Researcher: An arginine on a strand near the target's N-terminus marks this site, its charged side chain lying beside a patch of leucines. The target is a bacterial gamma-glutamylcyclotransferase: MSDSPRRLYFAYGSNLSRAQMAERCPAALPLAPYALGGHRLEFVGAGTARWGRGGVATVVPQSGSSVPGALWLLTPECEAALDHFEGIASGHYFRDEQLMQHDGNPVLIYIATAERGAANKPNRKYLDVIREGYVNWQLDTAGLDALEHYGLDEGWPPA

The binder is a nanobody, numbered sequentially along its chain, and it starts as: QVQLQESGGGLVQAGGSLRLSCAASRSIDSIFSMNWYRQPPGMQRELVATIGRQGYTDYADSVKGRFTISRDRARNTVYLQMNSLKPEDTGVYYCNALLRLPGTLYFYDYWGQGTQVTVSS

Folding the sequences together gives this model.
Amino acid sequence: MSDSPRRLYFAYGSNLSRAQMAERCPAALPLAPYALGGHRLEFVGAGTARWGRGGVATVVPQSGSSVPGALWLLTPECEAALDHFEGIASGHYFRDEQLMQHDGNPVLIYIATAERGAANKPNRKYLDVIREGYVNWQLDTAGLDALEHYGLDEGWPPA
Amino acid sequence: QVQLQESGGGLVQAGGSLRLSCAASRSIDSIFSMNWYRQPPGMQRELVATIGRQGYTDYADSVKGRFTISRDRARNTVYLQMNSLKPEDTGVYYCNALLRLPGTLYFYDYWGQGTQVTVSS
């Protein structure tokens, strides 16, 4: 009998998209909308091959603010896949298991490393996936819709 | 660590309603989440609805607005109210519980035997 254990994961970026998660982590289960208190959503870095020019999502401490997101239940295979997509081996994001809890259980969150780069507005393509995720989880999109962004045809990468 | 017993399946005409029940052998306040899955004929098992210990709920897109998951803490029972049933809803419906194994980061699945739901056109 295949009994794949699962652990809690908080998504606040493109992994909010149920379509994207079905591709990356087909065994992951959606659980509930959730939020990270005392933090704000920020975008960092010059760009990526996947999304083009623009920052990728992270969280930074900010009293009185909250980052909307959702909880997933991941199998160990899902964790390995997400570690790969988040560039853990390359030092782009790091895993944190101490910042968040849900119902007394530790929650995995990926946070951008300092090496990812300085604050930078996101690409529209990337924001569209995050917005799809907000709609999937019935999160308020007003904050996303207010963000400045690069257009869909703005080039990346640099040579 | 928990036994689950489903009931309430059967044959129903399209547009009809059924309520499935899942009785748990332990307090549902001690279970992290309770879930309903279904397995349509010749297809893989799919998540239909979830209810967490703190009361949050979520549904597959194909059933939103038609199905409702709920619970009765006094009877240690979780329900799936299925309205506006379609032939596509036909399948075996399984109750599932997720419990965290103490000392680990992981939750383990516990399954009921399943109950057949057949929706005729």
């Amino acid at each position: 009998m295949s009994d794949s254990p699962r652990r809690l994961y908080f998504a606040y970026g493109s992994n909010l998209s149920r379509a994207q998660m079905a591709e990356r982590c087909p065994a992951a289960l959606p659980l509930a909308p959730y939020a990270l208190g005392g933090h704000r959503l920020e975008f960092v870095g010059a760009g990526t091959a996947r999304w083009g020019r623009g920052g990728v999502a992270t969280v930074v401490p900010q009293s009185g603010s909250s980052v909307p997101g959702a909880l997933w239940l991941l199998t160990p295979e899902c964790e390995a896949a997400l570690d790969h997509f988040e560039g853990i081996a390359s030092g782009h994001y790091f895993r944190d298991e101490q910042l968040m809890q849900h119902d007394g259980n530790p929650v995995l969150i990926y946070i951008a490393t300092a090496e990812r780069g300085a604050a930078n507005k996101p690409n529209r393509k990337y924001l569209d996936v995050i917005r799809e995720g907000y709609v999937n989880w019935q999160l308020d999109t007003a904050g996303l819709d207010a963000l400045e962004h690069y257009g869909l045809d703005e080039g990346w990468p640099p040579a | 660590q928990v036994q689950l017993q489903e009931s309430g399946g059967g044959l129903v005409q399209a547009g009809g309603s059924l309520r499935l029940s899942c009785a748990a052998s332990r307090s549902i306040d001690s279970i992290f989440s309770m879930n309903w899955y279904r397995q349509p004929p010749g297809m893989q098992r799919e998540l239909v609805a979830t209810i967490g210990r703190q009361g949050y709920t979520d549904y597959a897109d194909s059933v939103k607005g038609r199905f409702t998951i709920s619970r009765d803490r006094a009877r240690n029972t979780v329900y799936l109210q299925m309205n506006s049933l379609k032939p596509e809803d036909t399948g075996v419906y399984y109750c599932n519980a997720l419990l965290r194994l103490p000392g680990t980061l992981y939750f383990y699945d516990y399954w009921g035997q399943g109950t057949q739901v057949t929706v005729s056109s």

Modeller: The structures and outcomes here all come from structure prediction, with no binding measurements behind them.

Researcher: What does R100K do in the binder's CDR3?

Modeller: It is predicted to be advantageous and is carried forward. Arg100 hydrogen-bonds to the target's Gly104 backbone and to Asn105, against which it also rests. Lysine keeps only the Asn105 interactions. Its smaller charged tip may suit this loop, though the contacts alone don't explain the gain.

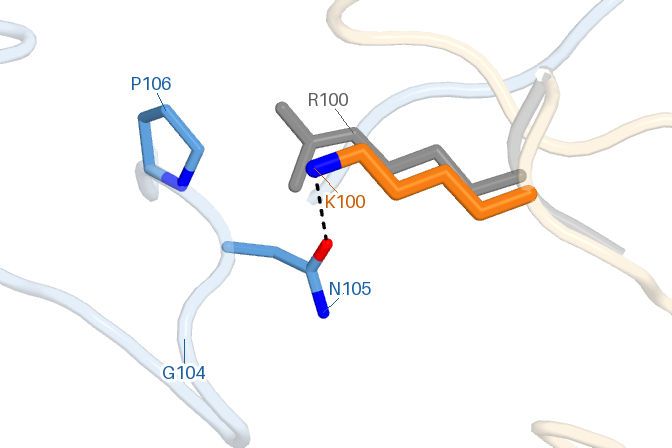
R100K beside target Gly104, Asn105 and Pro106, with the old side chain gray, the new one orange and target residues blue. Throughout, dashed lines are the polar contacts of just the one model drawn; the text goes by what most predictions agree on, which may be fewer bonds.

Researcher: And Y108R, further along CDR3?

Modeller: The prediction is that it is tolerated, without benefit, so Tyr108 stays. The tyrosine lies against target Pro5, whereas arginine only grazes target Asp3. Binder Tyr106 gains contact with target Pro76, while binder Leu47 and Trp111 lose target Leu29 and Asp3, respectively.

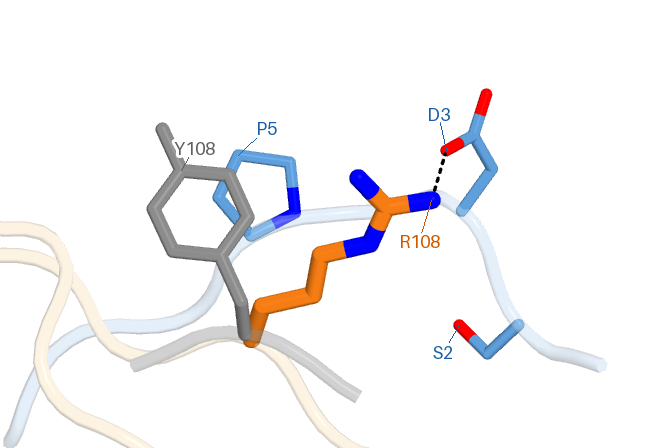
Y108R with target Ser2, Asp3 and Pro5.

Researcher: How does F32I fare in CDR1?

Modeller: This mutant is predicted to be advantageous and becomes the best design so far. Phenylalanine reaches the target's Leu8, Leu31, Leu73 and His102, and isoleucine retains just Leu31. However, binder Asn35 now meets target Leu29 and binder Tyr56 hydrogen-bonds to target Arg18, although binder Tyr106 loses target Arg6. A smaller hydrophobic side chain may let its neighbours settle more favorably.

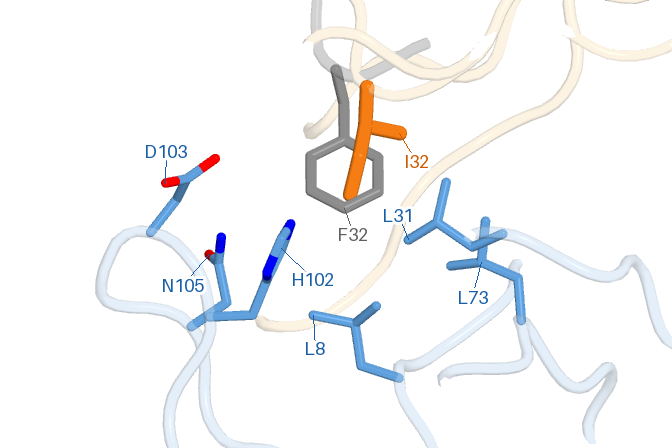
F32I with target Leu8, Leu31, Leu73 and His102.

Researcher: What about T50D in CDR2?

Modeller: It is predicted to be severely damaging, so Thr50 remains. Threonine only brushes target Pro30, and aspartate sits just as lightly against Leu29 and Pro30. The likely cost is a charge partly removed from water beside nonpolar residues that cannot compensate for it.

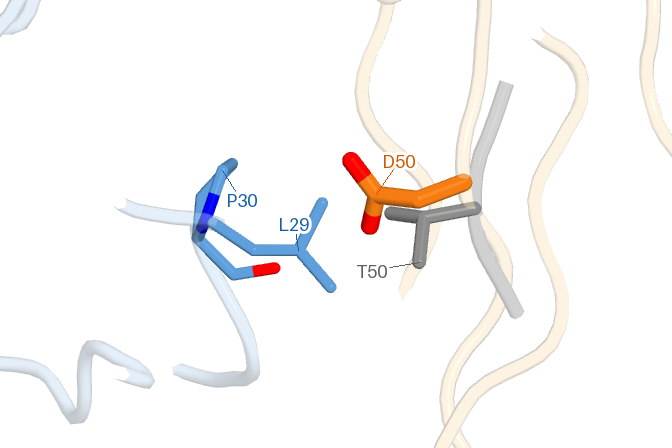
T50D beside target Leu29 and Pro30.

Researcher: What happens with Y108R now that Ile32 is present?

Modeller: Here the replacement is predicted to be advantageous, and it is kept. Tyrosine's packing against target Pro5 goes and arginine finds no stable partner, so the contacts offer no explanation. The same replacement was neutral alongside Phe32, which suggests that its effect depends on the rest of the binder.

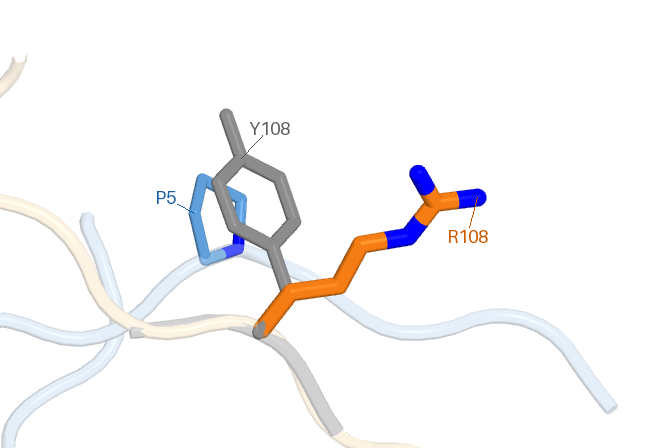
Y108R near target Pro5.

Researcher: And Y106E, in the same loop?

Modeller: That is predicted to be highly damaging and is dropped. Tyr106 lies across the target's Pro5, Arg6 and Arg7, while the glutamate mutant cannot be placed reliably on the target. An acid might seem suited to those arginines, but this stretch probably needs the ring's broad packing surface.

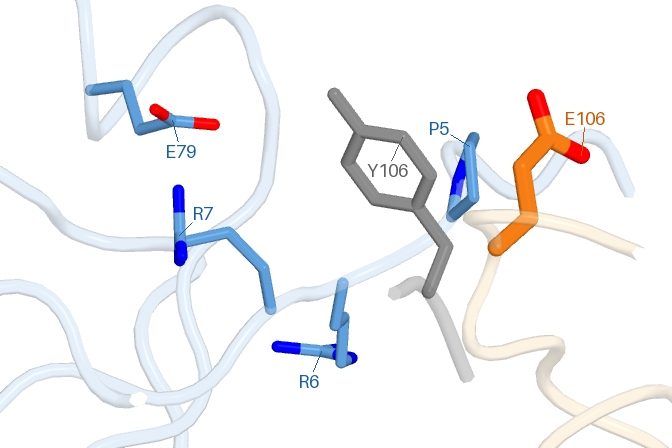
Y106E laid onto the earlier design's pose, with target Pro5, Arg6, Arg7 and Glu79.

Researcher: What does R53N do in CDR2?

Modeller: It is predicted to be tolerated, leaving the best design so far unchanged. Arginine's salt bridge to target Asp103 becomes a hydrogen bond from asparagine. Binder Ile32 picks up target Leu8, and binder Tyr94 loses target Met1. A neutral polar partner seems sufficient for Asp103.

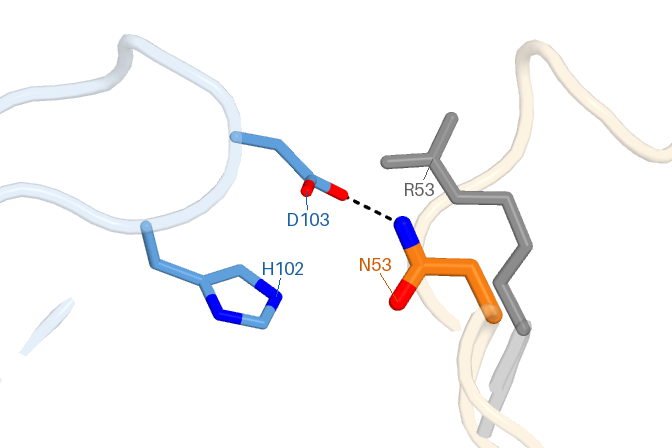
R53N with target His102 and Asp103.

Researcher: How about D109Y in CDR3?

Modeller: A strongly damaging effect is predicted, so Asp109 stays. The aspartate touches target Asp3 and Arg6, forming a salt bridge with the latter. Tyrosine would remove the repulsion with Asp3, but it also gives up that bridge and adds bulk, which may be why no dependable binding arrangement emerges.

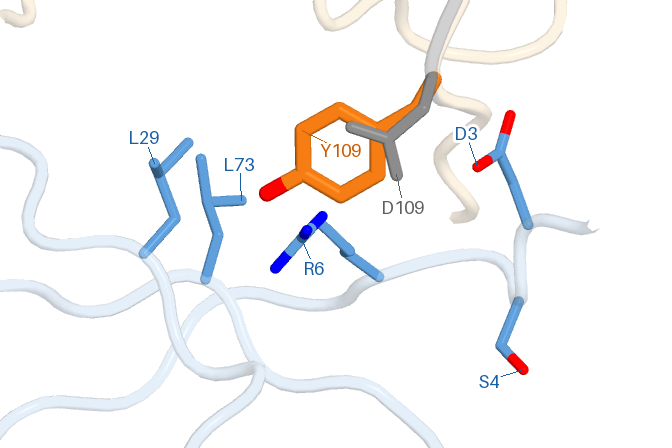
D109Y laid onto the earlier design's pose, with target Asp3, Arg6, Leu29 and Leu73.

Researcher: What follows from Y56F in CDR2?

Modeller: Removing the hydroxyl is predicted to be tolerated, but brings no gain and is not kept. Tyrosine rests on target Ala32 and Pro33. Phenylalanine holds these and adds Leu31 and Trp137, while binder Tyr94 loses target Met1. The ring appears to matter more than its hydroxyl.

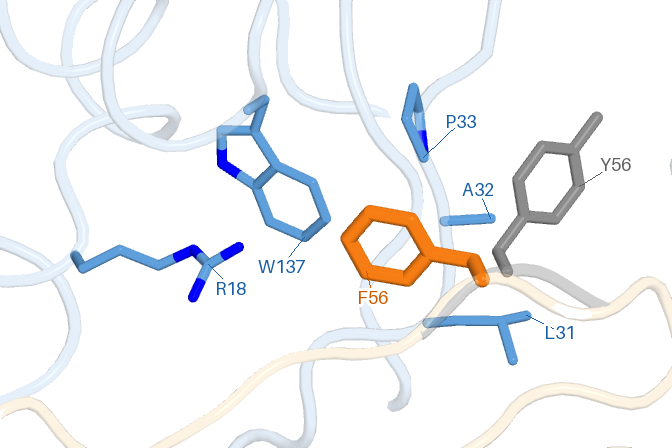
Y56F with target Arg18, Leu31, Ala32, Pro33 and Trp137.

Researcher: And R53Q, also in CDR2?

Modeller: This too is predicted to be tolerated, and Arg53 remains. The salt bridge gives way to a glancing contact with target Asp103. Binder Ile32 gains target Leu8, and binder Asp109 loses its contact with target Asp3. Together with the asparagine mutant, this suggests that the bridge to Asp103 is dispensable.

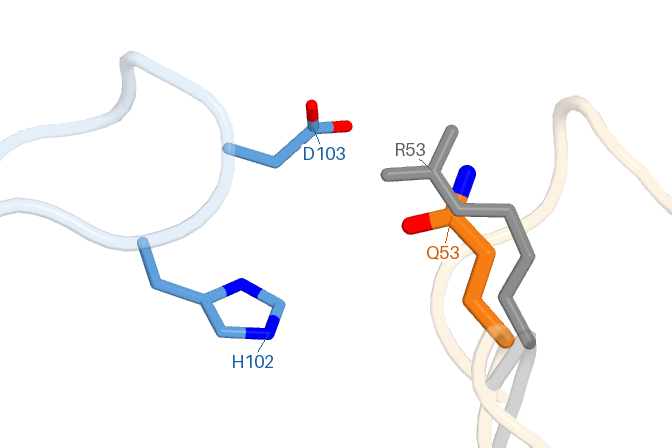
R53Q beside target His102 and Asp103.

Researcher: What does I32W do in CDR1?

Modeller: Tryptophan is predicted to be very damaging, so Ile32 is retained. Isoleucine sits against target Leu31, whereas the mutant has no trustworthy placement. With isoleucine ahead of phenylalanine and tryptophan far behind isoleucine, space beside the target's leucines seems limited.

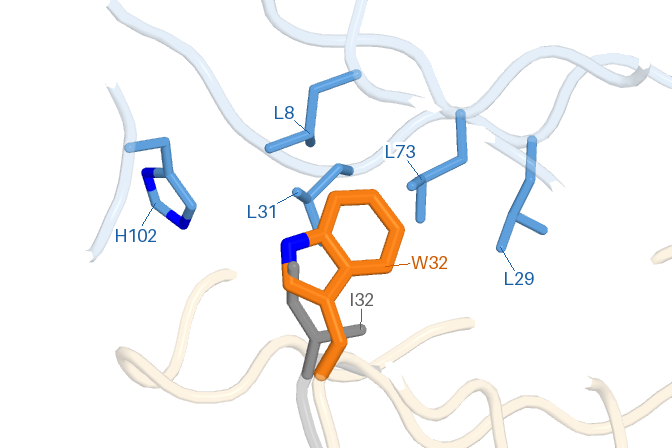
I32W laid onto the earlier design's pose, with target Leu8, Leu29, Leu31, Leu73 and His102.

Researcher: How does D109L fare in CDR3?

Modeller: It is predicted to be severely damaging and is discarded. Leucine touches target Asp3 and Leu29 and makes a backbone hydrogen bond with Asp3, but the salt bridge to Arg6 is gone. Binder Asn35 and Leu98 both lose target Leu29, and Leu98 also loses Arg6. Both replacements of Asp109 remove its charge, pointing to that bridge as an anchor.

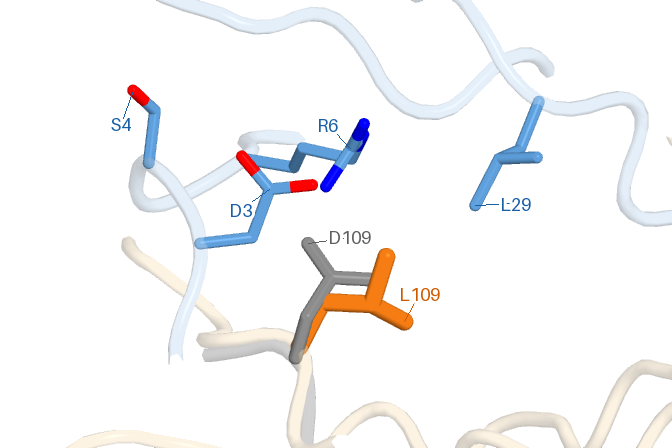
D109L with target Asp3, Ser4, Arg6 and Leu29.

Researcher: What about nearby F107G?

Modeller: The predicted effect is highly damaging, and Phe107 stays. Its ring nestles against target Leu8, Leu73 and Asn105 while its backbone hydrogen-bonds to that of Arg6. With glycine, the binder's position becomes uncertain. Losing the ring probably leaves the hydrophobic patch uncovered, and added flexibility may loosen the backbone pairing.

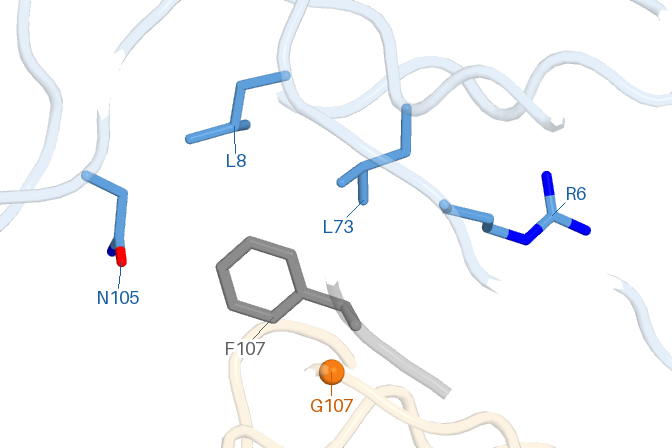
F107G laid onto the earlier design's pose, with target Arg6, Leu8, Leu73 and Asn105.

Researcher: And L98V, at the base of CDR3?

Modeller: This replacement is predicted to be advantageous and is carried forward. Leucine presses on target Arg6, Leu29 and Leu73, which valine only skims. Binder Phe107 now packs against Arg6, and binder Asp109 no longer sits close to the like charge of target Asp3. The shorter side chain may give the loop room to seat better.

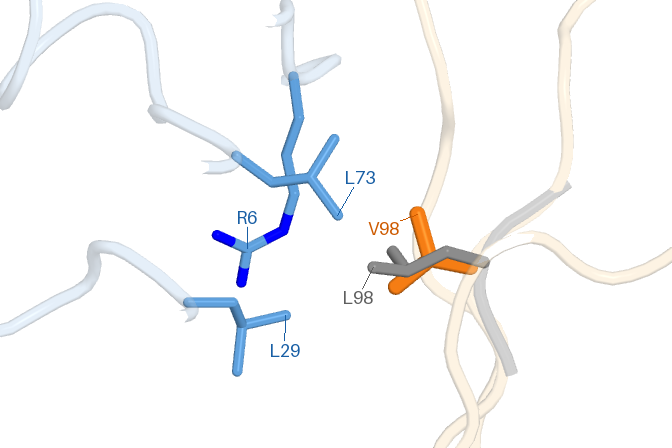
L98V with target Arg6, Leu29 and Leu73.

Researcher: What does Q54G do in CDR2?

Modeller: It is predicted to be tolerated with no real change, so Gln54 remains. Neither residue holds a lasting contact with the target, although binder Val98 gains packing against target Arg6.

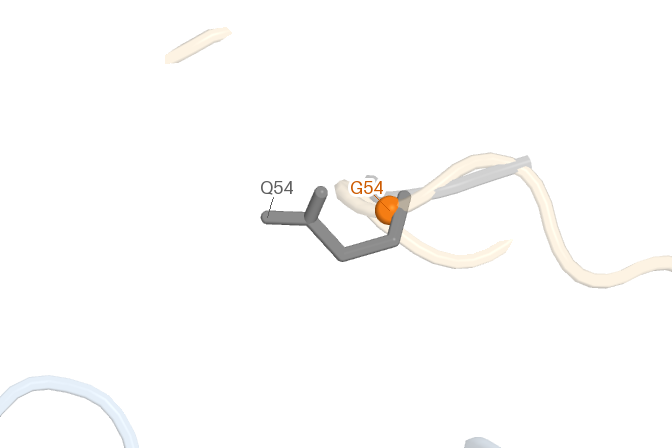
Q54G, with no target residue close enough to be drawn.

Researcher: Which design ranks highest overall?

Modeller: The one combining F32I, L98V, R100K and Y108R. It ranks far above the start and has a confidently predicted interface: QVQLQESGGGLVQAGGSLRLSCAASRSIDSIISMNWYRQPPGMQRELVATIGRQGYTDYADSVKGRFTISRDRARNTVYLQMNSLKPEDTGVYYCNAVLKLPGTLYFRDYWGQGTQVTVSS

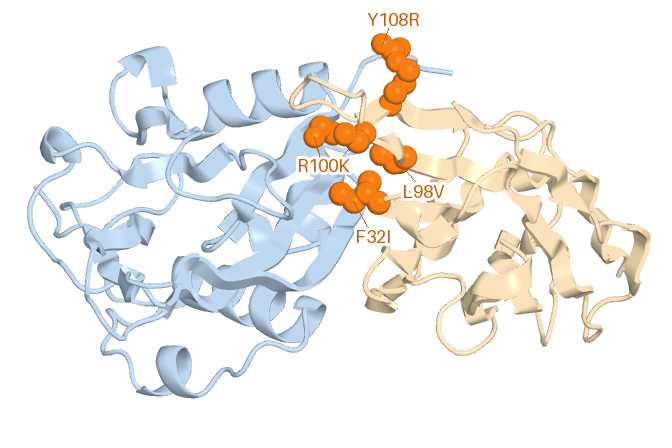
The whole final complex, with the target pale blue, the binder pale orange and side chains that differ from the start as orange spheres.

Researcher: So what does this target want from a binder?

Modeller: The predictions favor a CDR3 laid along the target's Arg6 strand, with an aromatic ring at binder position 106, phenylalanine at 107 on the leucine patch, and aspartate at 109 to pair with Arg6. Around these, they favor compact hydrophobic side chains at 32 and 98, lysine at 100 against target Asn105 and, with Ile32 present, arginine at 108, which reaches the target's Asp3 backbone in the final complex.

In CDR2, either tyrosine or phenylalanine serves at 56, and 53 and 54 accept the replacements tried. Binder Asp58 forms a salt bridge with target Arg18, though no mutant tests it. The predictions argue against an acid at 50 or 106, tryptophan at 32, stripping the ring from 107, and trading the charge at 109 for hydrophobic bulk.